Interviewer: The site on this target, a JAB domain-containing protein from an unclassified Candidatus Bathyarchaeota archaeon, poses a mixed chemical problem. Oily leucines, valines and an isoleucine sit among positively charged arginines, so a binder has to cover grease without stranding charge. The binder is a nanobody, and both chains are numbered sequentially from their first residue.
Target sequence: MEVLVDRGLLEEMLAFAKERHPKEAVMLLRGSVDREAITIKDYLFPPFATTNSISASYPIHMLPIDFSIVGSAHSHPSGSLEQSTQDIHNIYGRISLLMAYPYGLGDVVAYNKQAERLVIRVTG
Starting nanobody: QVQLVESGGGSVQPGESLRLSCQASGRGSRILSAAWYRQAPGKQRELVARISSDGETDYGDSAWGRFTISRDNTRNTVYLQMTSLNVEDTAVYYCNGDVLLGASNLLIADYWGRGTQVTVSS

Here is the predicted structure of the unmutated complex.
């Protein structure tokens, strides 16, 4: 199971995380799932997010059900690519993307619900 | 930043040989697979040779029997050895490949080099 994401989209997400630094950035990921891959097609901000008050944890039960949501992404200003215990328990959808300082293309990892790292294939 | 950088192009006479090199730059990058393409003026870009992650090779019709693709993983480099060059081989040669990024090698991105000119003329 691989994660597919457009280069421009991923770079936009990383740029947003960089602009938010040292505060955490949080996004929902919209996309599709097939037998071989989870494709990230867009991102959106959670309903309660603001530029100055985005929480690294959000109450998942308060989010509307949207079958196009495949996961979430958040940033680690510390530079760590490891999931915290809270990250593991708060996975929404199928995948969790971590974007770590300094937010280069290689500073991203994807986790599944079993806290296993997934291969990311950047398209474009 | 990661990029693929070609080298070894130049001007040669018919019948001579050249070796092109393609190296991935950027700390922690590693070439997973690669291909050489070429484009002559007024023509479509065409495949010359490719090498897969397990080392299997495939060649375009124009290259068969004359060109050899190979790689040196310790140098993070892919080569195109060209022999018996003729004027129809005049083109810009492009390296294209999948590059593994990051210390975990779990992010794969596709890159194109900027190309290197090969000119065969008497």
């Amino acid at each position: 199971m691989e994660v597919l994401v457009d280069r421009g989209l991923l770079e936009e997400m990383l740029a947003f995380a960089k602009e938010r630094h040292p505060k955490e950035a949080v996004m929902l990921l919209r996309g599709s799932v097939d037998r071989e891959a989870i494709t990230i097609k867009d991102y959106l901000f959670p309903p309660f997010a603001t530029t100055n008050s985005i929480s690294a944890s959000y109450p998942i039960h308060m989010l509307p059900i949207d079958f196009s949501i495949v996961g979430s992404a958040h940033s680690h200003p510390s530079g760590s690519l490891e999931q915290s215990t809270q990250d593991i328990h708060n996975i929404y959808g199928r995948i969790s993307l971590l974007m770590a300082y300094p937010y280069g293309l290689g500073d991203v990892v994807a986790y599944n619900k079993q806290a296993e790292r997934l291969v990311i294939r950047v398209t474009g | 930043q990661v990029q693929l950088v070609e080298s070894g192009g130049g001007s040669v006479q018919p019948g001579e040989s050249l070796r092109l090199s393609c190296q991935a730059s950027g700390r922690g990058s590693r070439i997973l697979s690669a291909a050489w393409y070429r484009q002559a003026p007024g023509k479509q870009r065409e495949l010359v040779a490719r090498i897969s992650s397990d080392g299997e090779t495939d060649y375009g019709d124009s290259a068969w029997g004359r060109f050899t693709i190979s790689r040196d993983n310790t140098r993070n480099t892919v080569y195109l050895q060209m022999t018996s060059l003729n004027v129809e081989d005049t083109a810009v040669y492009y390296c294209n490949g999948d590059v593994l990024l990051g210390a975990s090698n779990l992010l794969i991105a596709d890159y194109w080099g900027r190309g290197t000119q090969v000119t065969v003329s008497s």

Designer: Nothing here has been measured at the bench: the structures are modelled, and every effect on binding is a prediction. In the starting model, the nanobody's third loop, CDR3, does the work. Its Leu101, Leu106, Leu107, Ile108 and Ala109 cover nonpolar surface and the flanks of arginines. Leu106 and Ile108 also pair backbone to backbone with the target's Ile120 and Val122. Asp98 forms a salt bridge with the target's Arg121, while Asp110, through its backbone, and Tyr111 hydrogen-bond to the target's Arg7.

Interviewer: Take the middle of that loop first, with tryptophan in place of Leu106. The leucine lies against the target's Arg117 and shares a backbone hydrogen bond with Ile120. Would the variant be a stronger or a weaker candidate for binding the target?

Designer: Weaker, by prediction, so the starting design remains the best design so far. The model doesn't settle on a reliable placement for the tryptophan, so its contacts can't be read. One possible reason is size: the indole is much bulkier than the leucine it replaces.

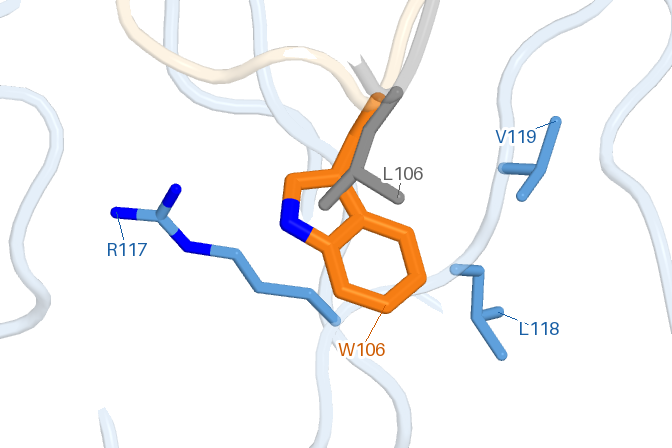
Tryptophan in place of Leu106 on the binder, with the old side chain gray, the new one orange, and the target's Arg117, Leu118 and Val119 blue. Throughout, dashed lines are the polar contacts of just the one model drawn; a bond that most other predictions lack is treated as absent in the text.

Interviewer: Next is aspartate in place of Ser104, also in CDR3. The serine makes only slight contact with the target's Arg117. Does the substitution improve binding to the target?

Designer: Yes, it is predicted to, and Asp104 is carried forward. The new side chain rests against Arg117 and forms a salt bridge with it. The likely reason is charge: a negative group now faces a positive one, where serine offers only a neutral hydroxyl.

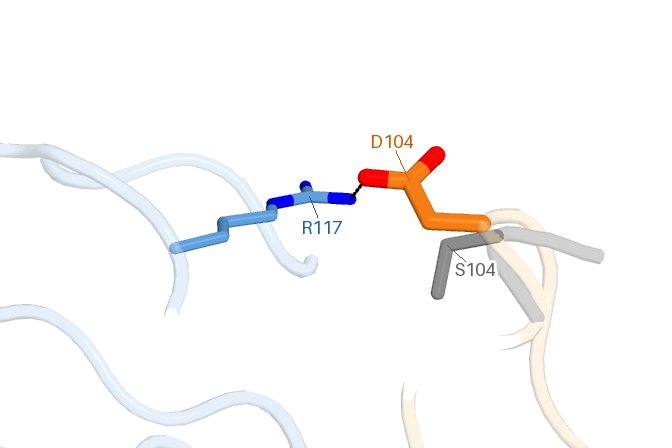
Aspartate in place of Ser104 on the binder, beside the target's Arg117.

Interviewer: Two residues earlier, consider serine in place of Gly102, which just grazes the target's Gly106. If this were the only difference from the best design so far, would binding remain the same?

Designer: No, it would decrease, and by a large margin in the predictions. The glycine stays. Ser102 itself still just grazes Gly106, but its neighbours change. Asp104 loses its salt bridge with Arg117 and hydrogen-bonds to that arginine through its backbone instead, while the side chain of Asn105 gains hydrogen bonds to the backbone of the target's Gly106 and Val108. Losing the charge pairing probably costs more than those new bonds return.

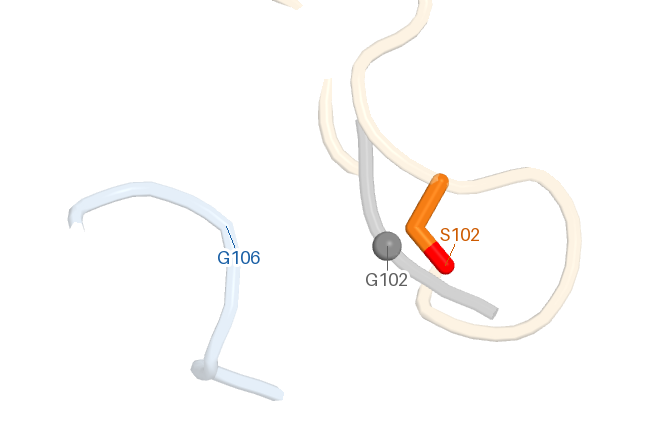
Serine in place of Gly102 on the binder, near the target's Gly106.

Interviewer: Then serine in place of Asn105. In the best design so far, this asparagine has no lasting contact with the target. Is the variant a stronger or a weaker candidate?

Designer: Weaker, according to the predictions, so Asn105 is kept. Ser105 does brush the target's Gly106, Val108 and Val109, yet Asp104 again exchanges its salt bridge with Arg117 for a backbone hydrogen bond. That lost pairing may contribute, though the model can't show that it is the whole cause.

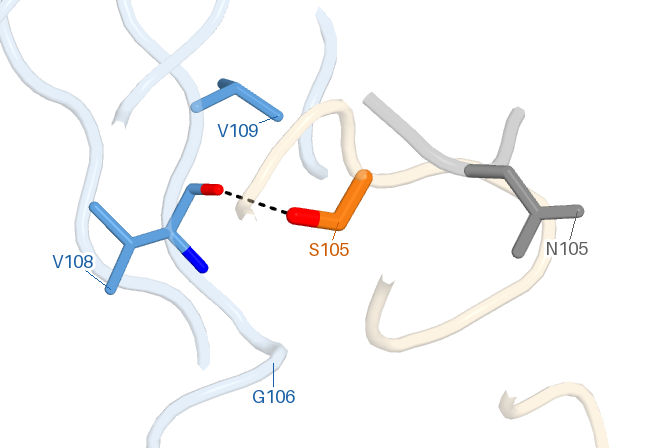
Serine in place of Asn105, with the old binder laid onto the new pose and the target's Gly106, Val108 and Val109 shown.

Interviewer: At the far end of the loop, the substitution is tryptophan in place of Tyr111. The tyrosine now makes light contact with the target's Arg7 and Leu105. Does the change improve binding?

Designer: No, it makes predicted binding worse, and Tyr111 stays. Oddly, Trp111 lies more fully against both Arg7 and Leu105 than the tyrosine does. The contacts therefore don't explain the result, and extra aromatic surface is evidently not enough to earn a better prediction here.

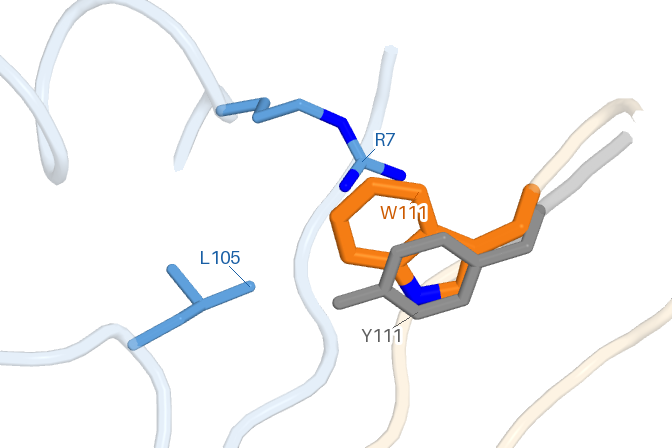
Tryptophan in place of Tyr111 on the binder, with the target's Arg7 and Leu105.

Interviewer: Next door, try glutamate in place of Asp110, whose backbone hydrogen-bonds to the target's Arg7. With that as the sole difference from the best design so far, would binding be unchanged?

Designer: No, it is expected to increase, so Glu110 joins Asp104 in the best design so far. The listed contact is the same as before, a backbone hydrogen bond to Arg7, so it doesn't account for the gain. Glutamate keeps the negative charge on a longer side chain, which may suit a site rich in arginine, but that is only an inference.

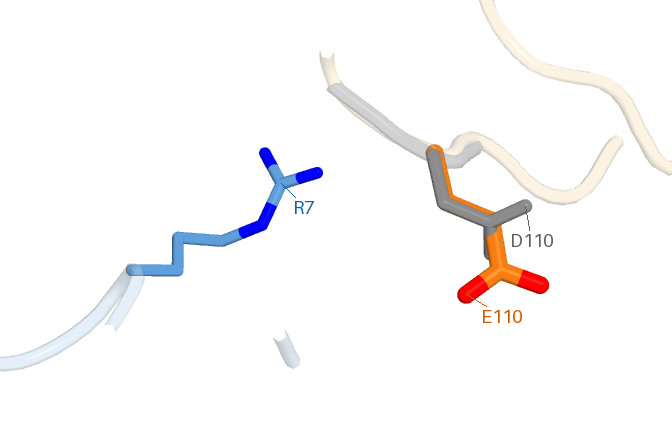
Glutamate in place of Asp110 on the binder, with the target's Arg7.

Interviewer: Now the other acid, at the start of the loop: alanine in place of Asp98. The aspartate has a salt bridge with the target's Arg121 in the starting model, but only a light touch on it in the best design so far. Is the alanine variant stronger or weaker?

Designer: Much weaker, the predictions say, and Asp98 is retained. No dependable pose emerges for Ala98, so there are no new contacts to interpret. Alanine removes the negative charge near Arg121, which is a plausible reason for the drop.

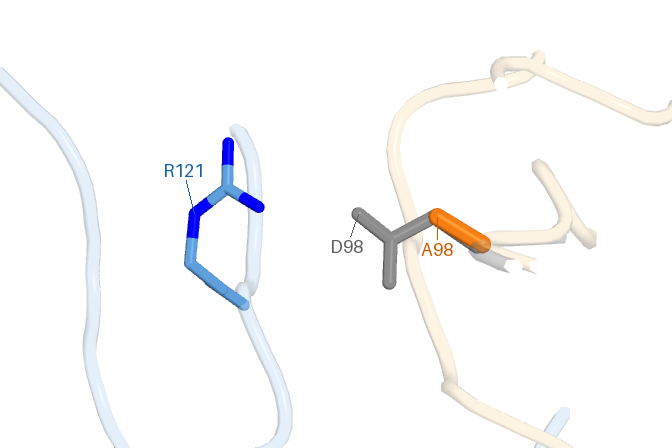
Alanine in place of Asp98, with the variant laid onto the earlier design's pose and the target's Arg121 shown.

Interviewer: What about arginine in place of Leu101? That leucine covers the target's Leu105. Does the substitution help?

Designer: No, predicted binding gets worse, and the leucine remains. Arg101 only skims the target's Leu105 and Gly106, and the binder's Leu107 also loses its hold on Leu105. A charged side chain is probably a poor substitute for an oily one against a leucine.

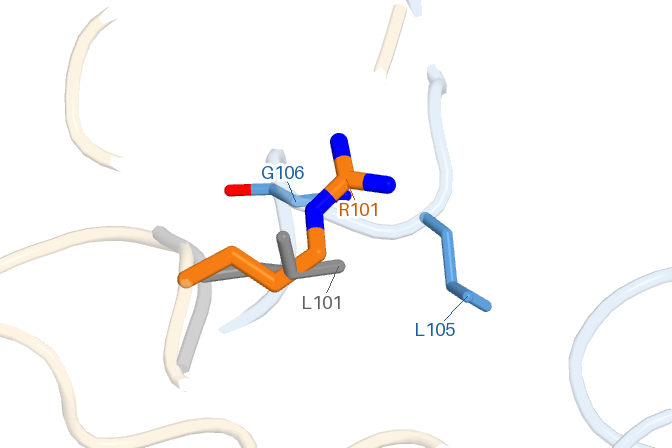
Arginine in place of Leu101 on the binder, with the target's Leu105 and Gly106.

Interviewer: Back to position 110, with tryptophan in place of Glu110. The glutamate's backbone bonds to the target's Arg7. If nothing else differs from the best design so far, does binding hold steady?

Designer: No, it falls sharply in the predictions, and Glu110 stays. The modelled position of Trp110 can't be trusted, so its contacts remain unknown. The swap gives up a negative charge for a large, neutral aromatic group, and either change could be to blame.

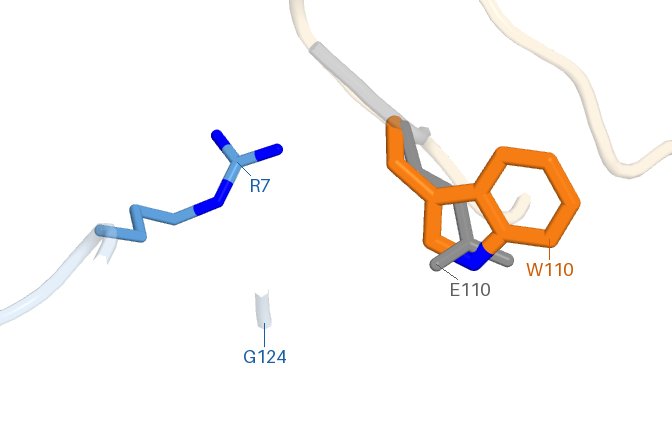
Tryptophan in place of Glu110, with the variant laid onto the earlier design's pose and the target's Arg7 and Gly124 shown.

Interviewer: Serine in place of Asn105 comes up again, this time with Glu110 present. The asparagine still has no steady contact with the target. Is this variant a stronger or a weaker candidate now?

Designer: Weaker again, as modelled, so the asparagine is kept. Ser105 settles against the target's Gly106, while the binder's Ile108 loses its packing against Val119. This time no loss of the Asp104 salt bridge appears, so that can't be the common explanation. Why position 105 prefers asparagine remains unclear from the contacts.

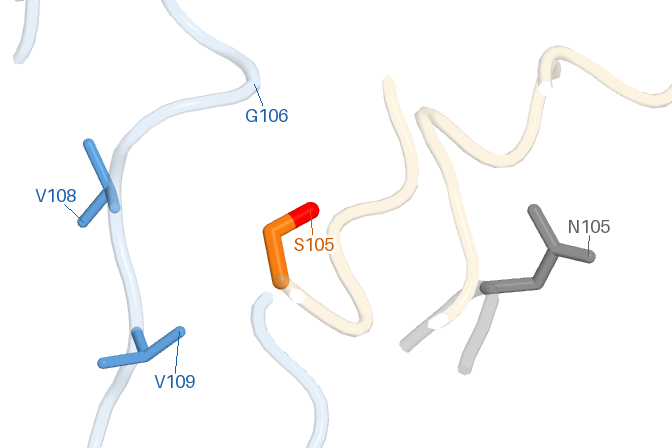
Serine in place of Asn105 in the Glu110 background, with the old binder laid onto the new pose and the target's Gly106, Val108 and Val109 shown.

Interviewer: Leaving CDR3, consider asparagine in place of Ser29 in CDR1. The serine has no steady contact with the target. Does the substitution improve binding?

Designer: No, it's roughly neutral in the predictions, and Ser29 stays. Asn29 doesn't reach the target either, which fits: one small polar residue replaces another away from the interface.

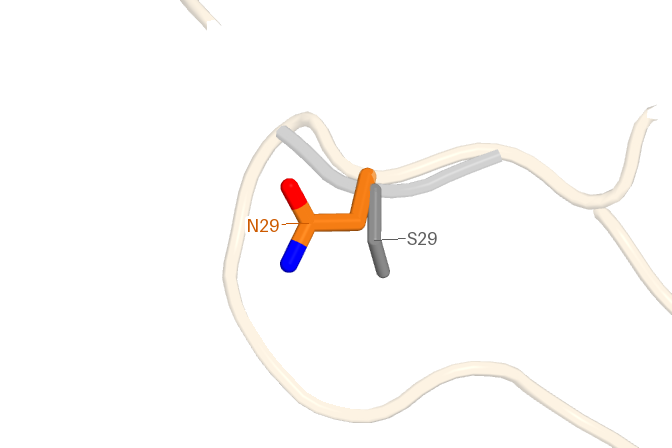
Asparagine in place of Ser29 on the binder, with no target residue close enough to be drawn.

Interviewer: Serine in place of Gly102 also returns, now alongside Glu110. The glycine lightly touches the target's Gly106. Would binding remain the same with this one change?

Designer: No, a decrease is predicted, and Gly102 is kept. Ser102 has no steady contact of its own. Asp104 once more loses its salt bridge with Arg117, keeping a backbone hydrogen bond, and Leu107 comes away from the target's Leu105 and Val122. Asn105 regains its side-chain bonds to the backbone of Gly106 and Val108, but these apparently don't compensate.

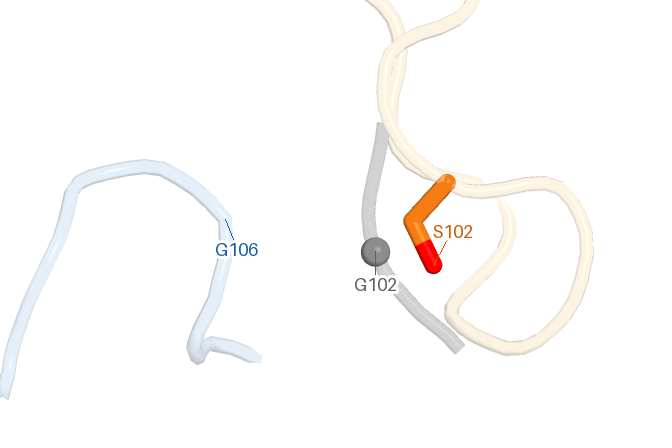
Serine in place of Gly102 in the Glu110 background, with the target's Gly106.

Interviewer: At position 106, the next substitution is tyrosine in place of Leu106. The leucine covers the target's Arg117 and Val119 and pairs through its backbone with Ile120. Stronger or weaker?

Designer: Weaker, on the computed ranking, so the leucine holds its place. Tyr106 reproduces every one of those contacts, so they don't explain the loss. Tyrosine is bulkier and more polar than leucine, and its size at least is a concern it shares with tryptophan.

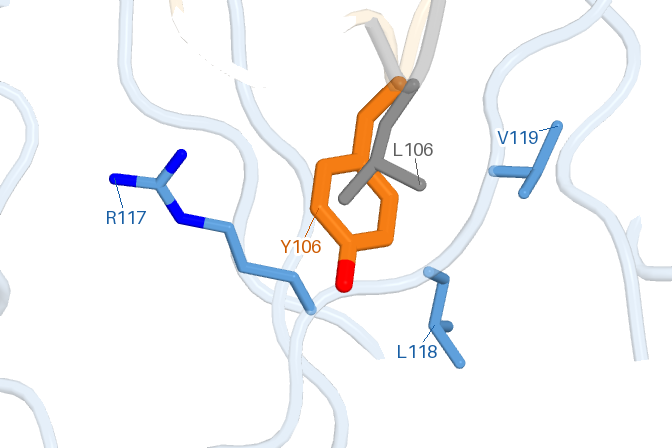
Tyrosine in place of Leu106 on the binder, with the target's Arg117, Leu118 and Val119.

Interviewer: Position 98 gets another test, proline in place of Asp98, which lightly touches the target's Arg121. Does that improve binding?

Designer: No, the prediction is for worse binding, and the aspartate stays. Pro98 has no steady contact with the target. Like alanine, it carries no negative charge to offer Arg121, which probably matters.

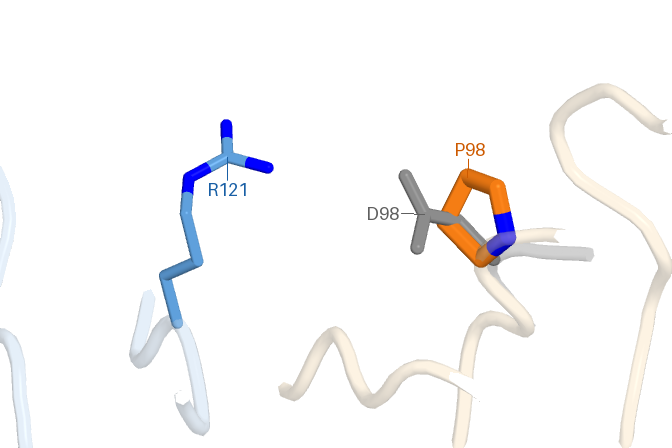
Proline in place of Asp98 on the binder, with the target's Arg121.

Interviewer: Then proline in place of Ala103, beside Asp104. The alanine makes faint contact with the target's Leu81, Gly106 and Arg117. As the only difference from the best design so far, does it leave binding unchanged?

Designer: No, binding is predicted to increase, and Pro103 is carried forward with Asp104 and Glu110. The proline now sits firmly against Leu81. Its larger nonpolar surface likely suits that leucine better than alanine's single methyl group.

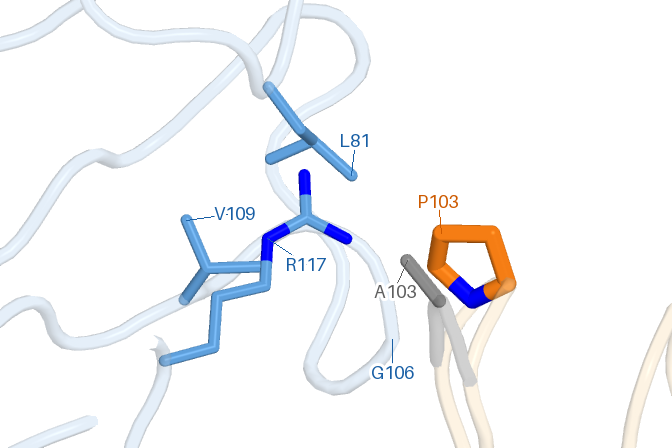
Proline in place of Ala103 on the binder, with the target's Leu81, Gly106, Val109 and Arg117.

Interviewer: Valine in place of Ala109 also adds nonpolar bulk. The alanine lies against the target's Val122. Is the variant a stronger or a weaker candidate?

Designer: Weaker, in the predictions, so Ala109 stays. Val109 covers both Leu105 and Val122, and Asp98 regains its salt bridge with Arg121, but Leu101 loses its packing on Leu105. The larger side chain may be competing with Leu101 for the same leucine.

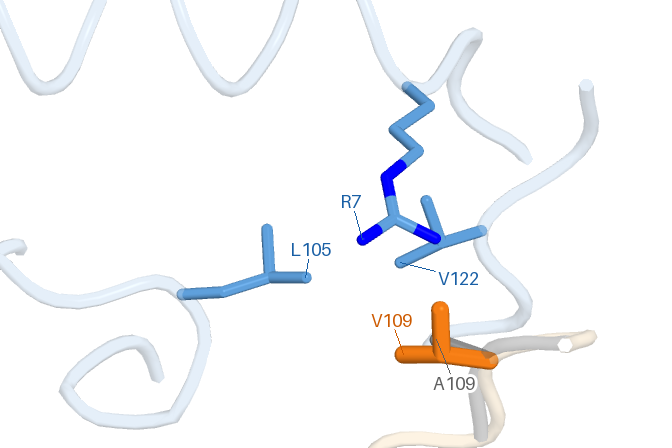
Valine in place of Ala109 on the binder, with the target's Arg7, Leu105 and Val122.

Interviewer: Which design stands as the overall best, then?

Designer: The one carrying Pro103, Asp104 and Glu110, which is predicted to be far better than the starting design.
Final nanobody: QVQLVESGGGSVQPGESLRLSCQASGRGSRILSAAWYRQAPGKQRELVARISSDGETDYGDSAWGRFTISRDNTRNTVYLQMTSLNVEDTAVYYCNGDVLLGPDNLLIAEYWGRGTQVTVSS

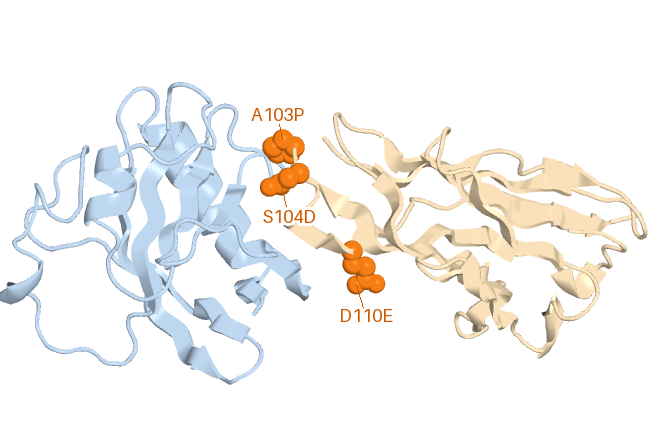
The whole final complex, with the target pale blue, the binder pale orange, and the side chains that differ from the start as orange spheres.

Interviewer: What does this target want from a binder?

Designer: The predictions favor a CDR3 that alternates oily and acidic roles. Leu101 should stay nonpolar to cover the target's Leu105, and Leu106 should stay leucine, since both larger aromatics tested there do worse. Leu107 and Ile108 cover the strand around Ile120 and Val122, though neither is tested by substitution. Pro103 adds nonpolar contact with Leu81.

Acids belong near the arginines: Asp104 facing Arg117, and Asp98 near Arg121, where both uncharged replacements lose ground. At position 110, glutamate is favored over aspartate and tryptophan, although the contacts don't show why.

The predictions also advise keeping Gly102, Asn105, Ala109 and Tyr111. Serine does worse in both backgrounds at 102 and 105, valine does worse at 109, and tryptophan does worse at 111. What to avoid is a positive charge at 101, extra bulk at 106 or 109, and the assumption that more contact always means a better design. Trp111 gains contact and still ranks lower.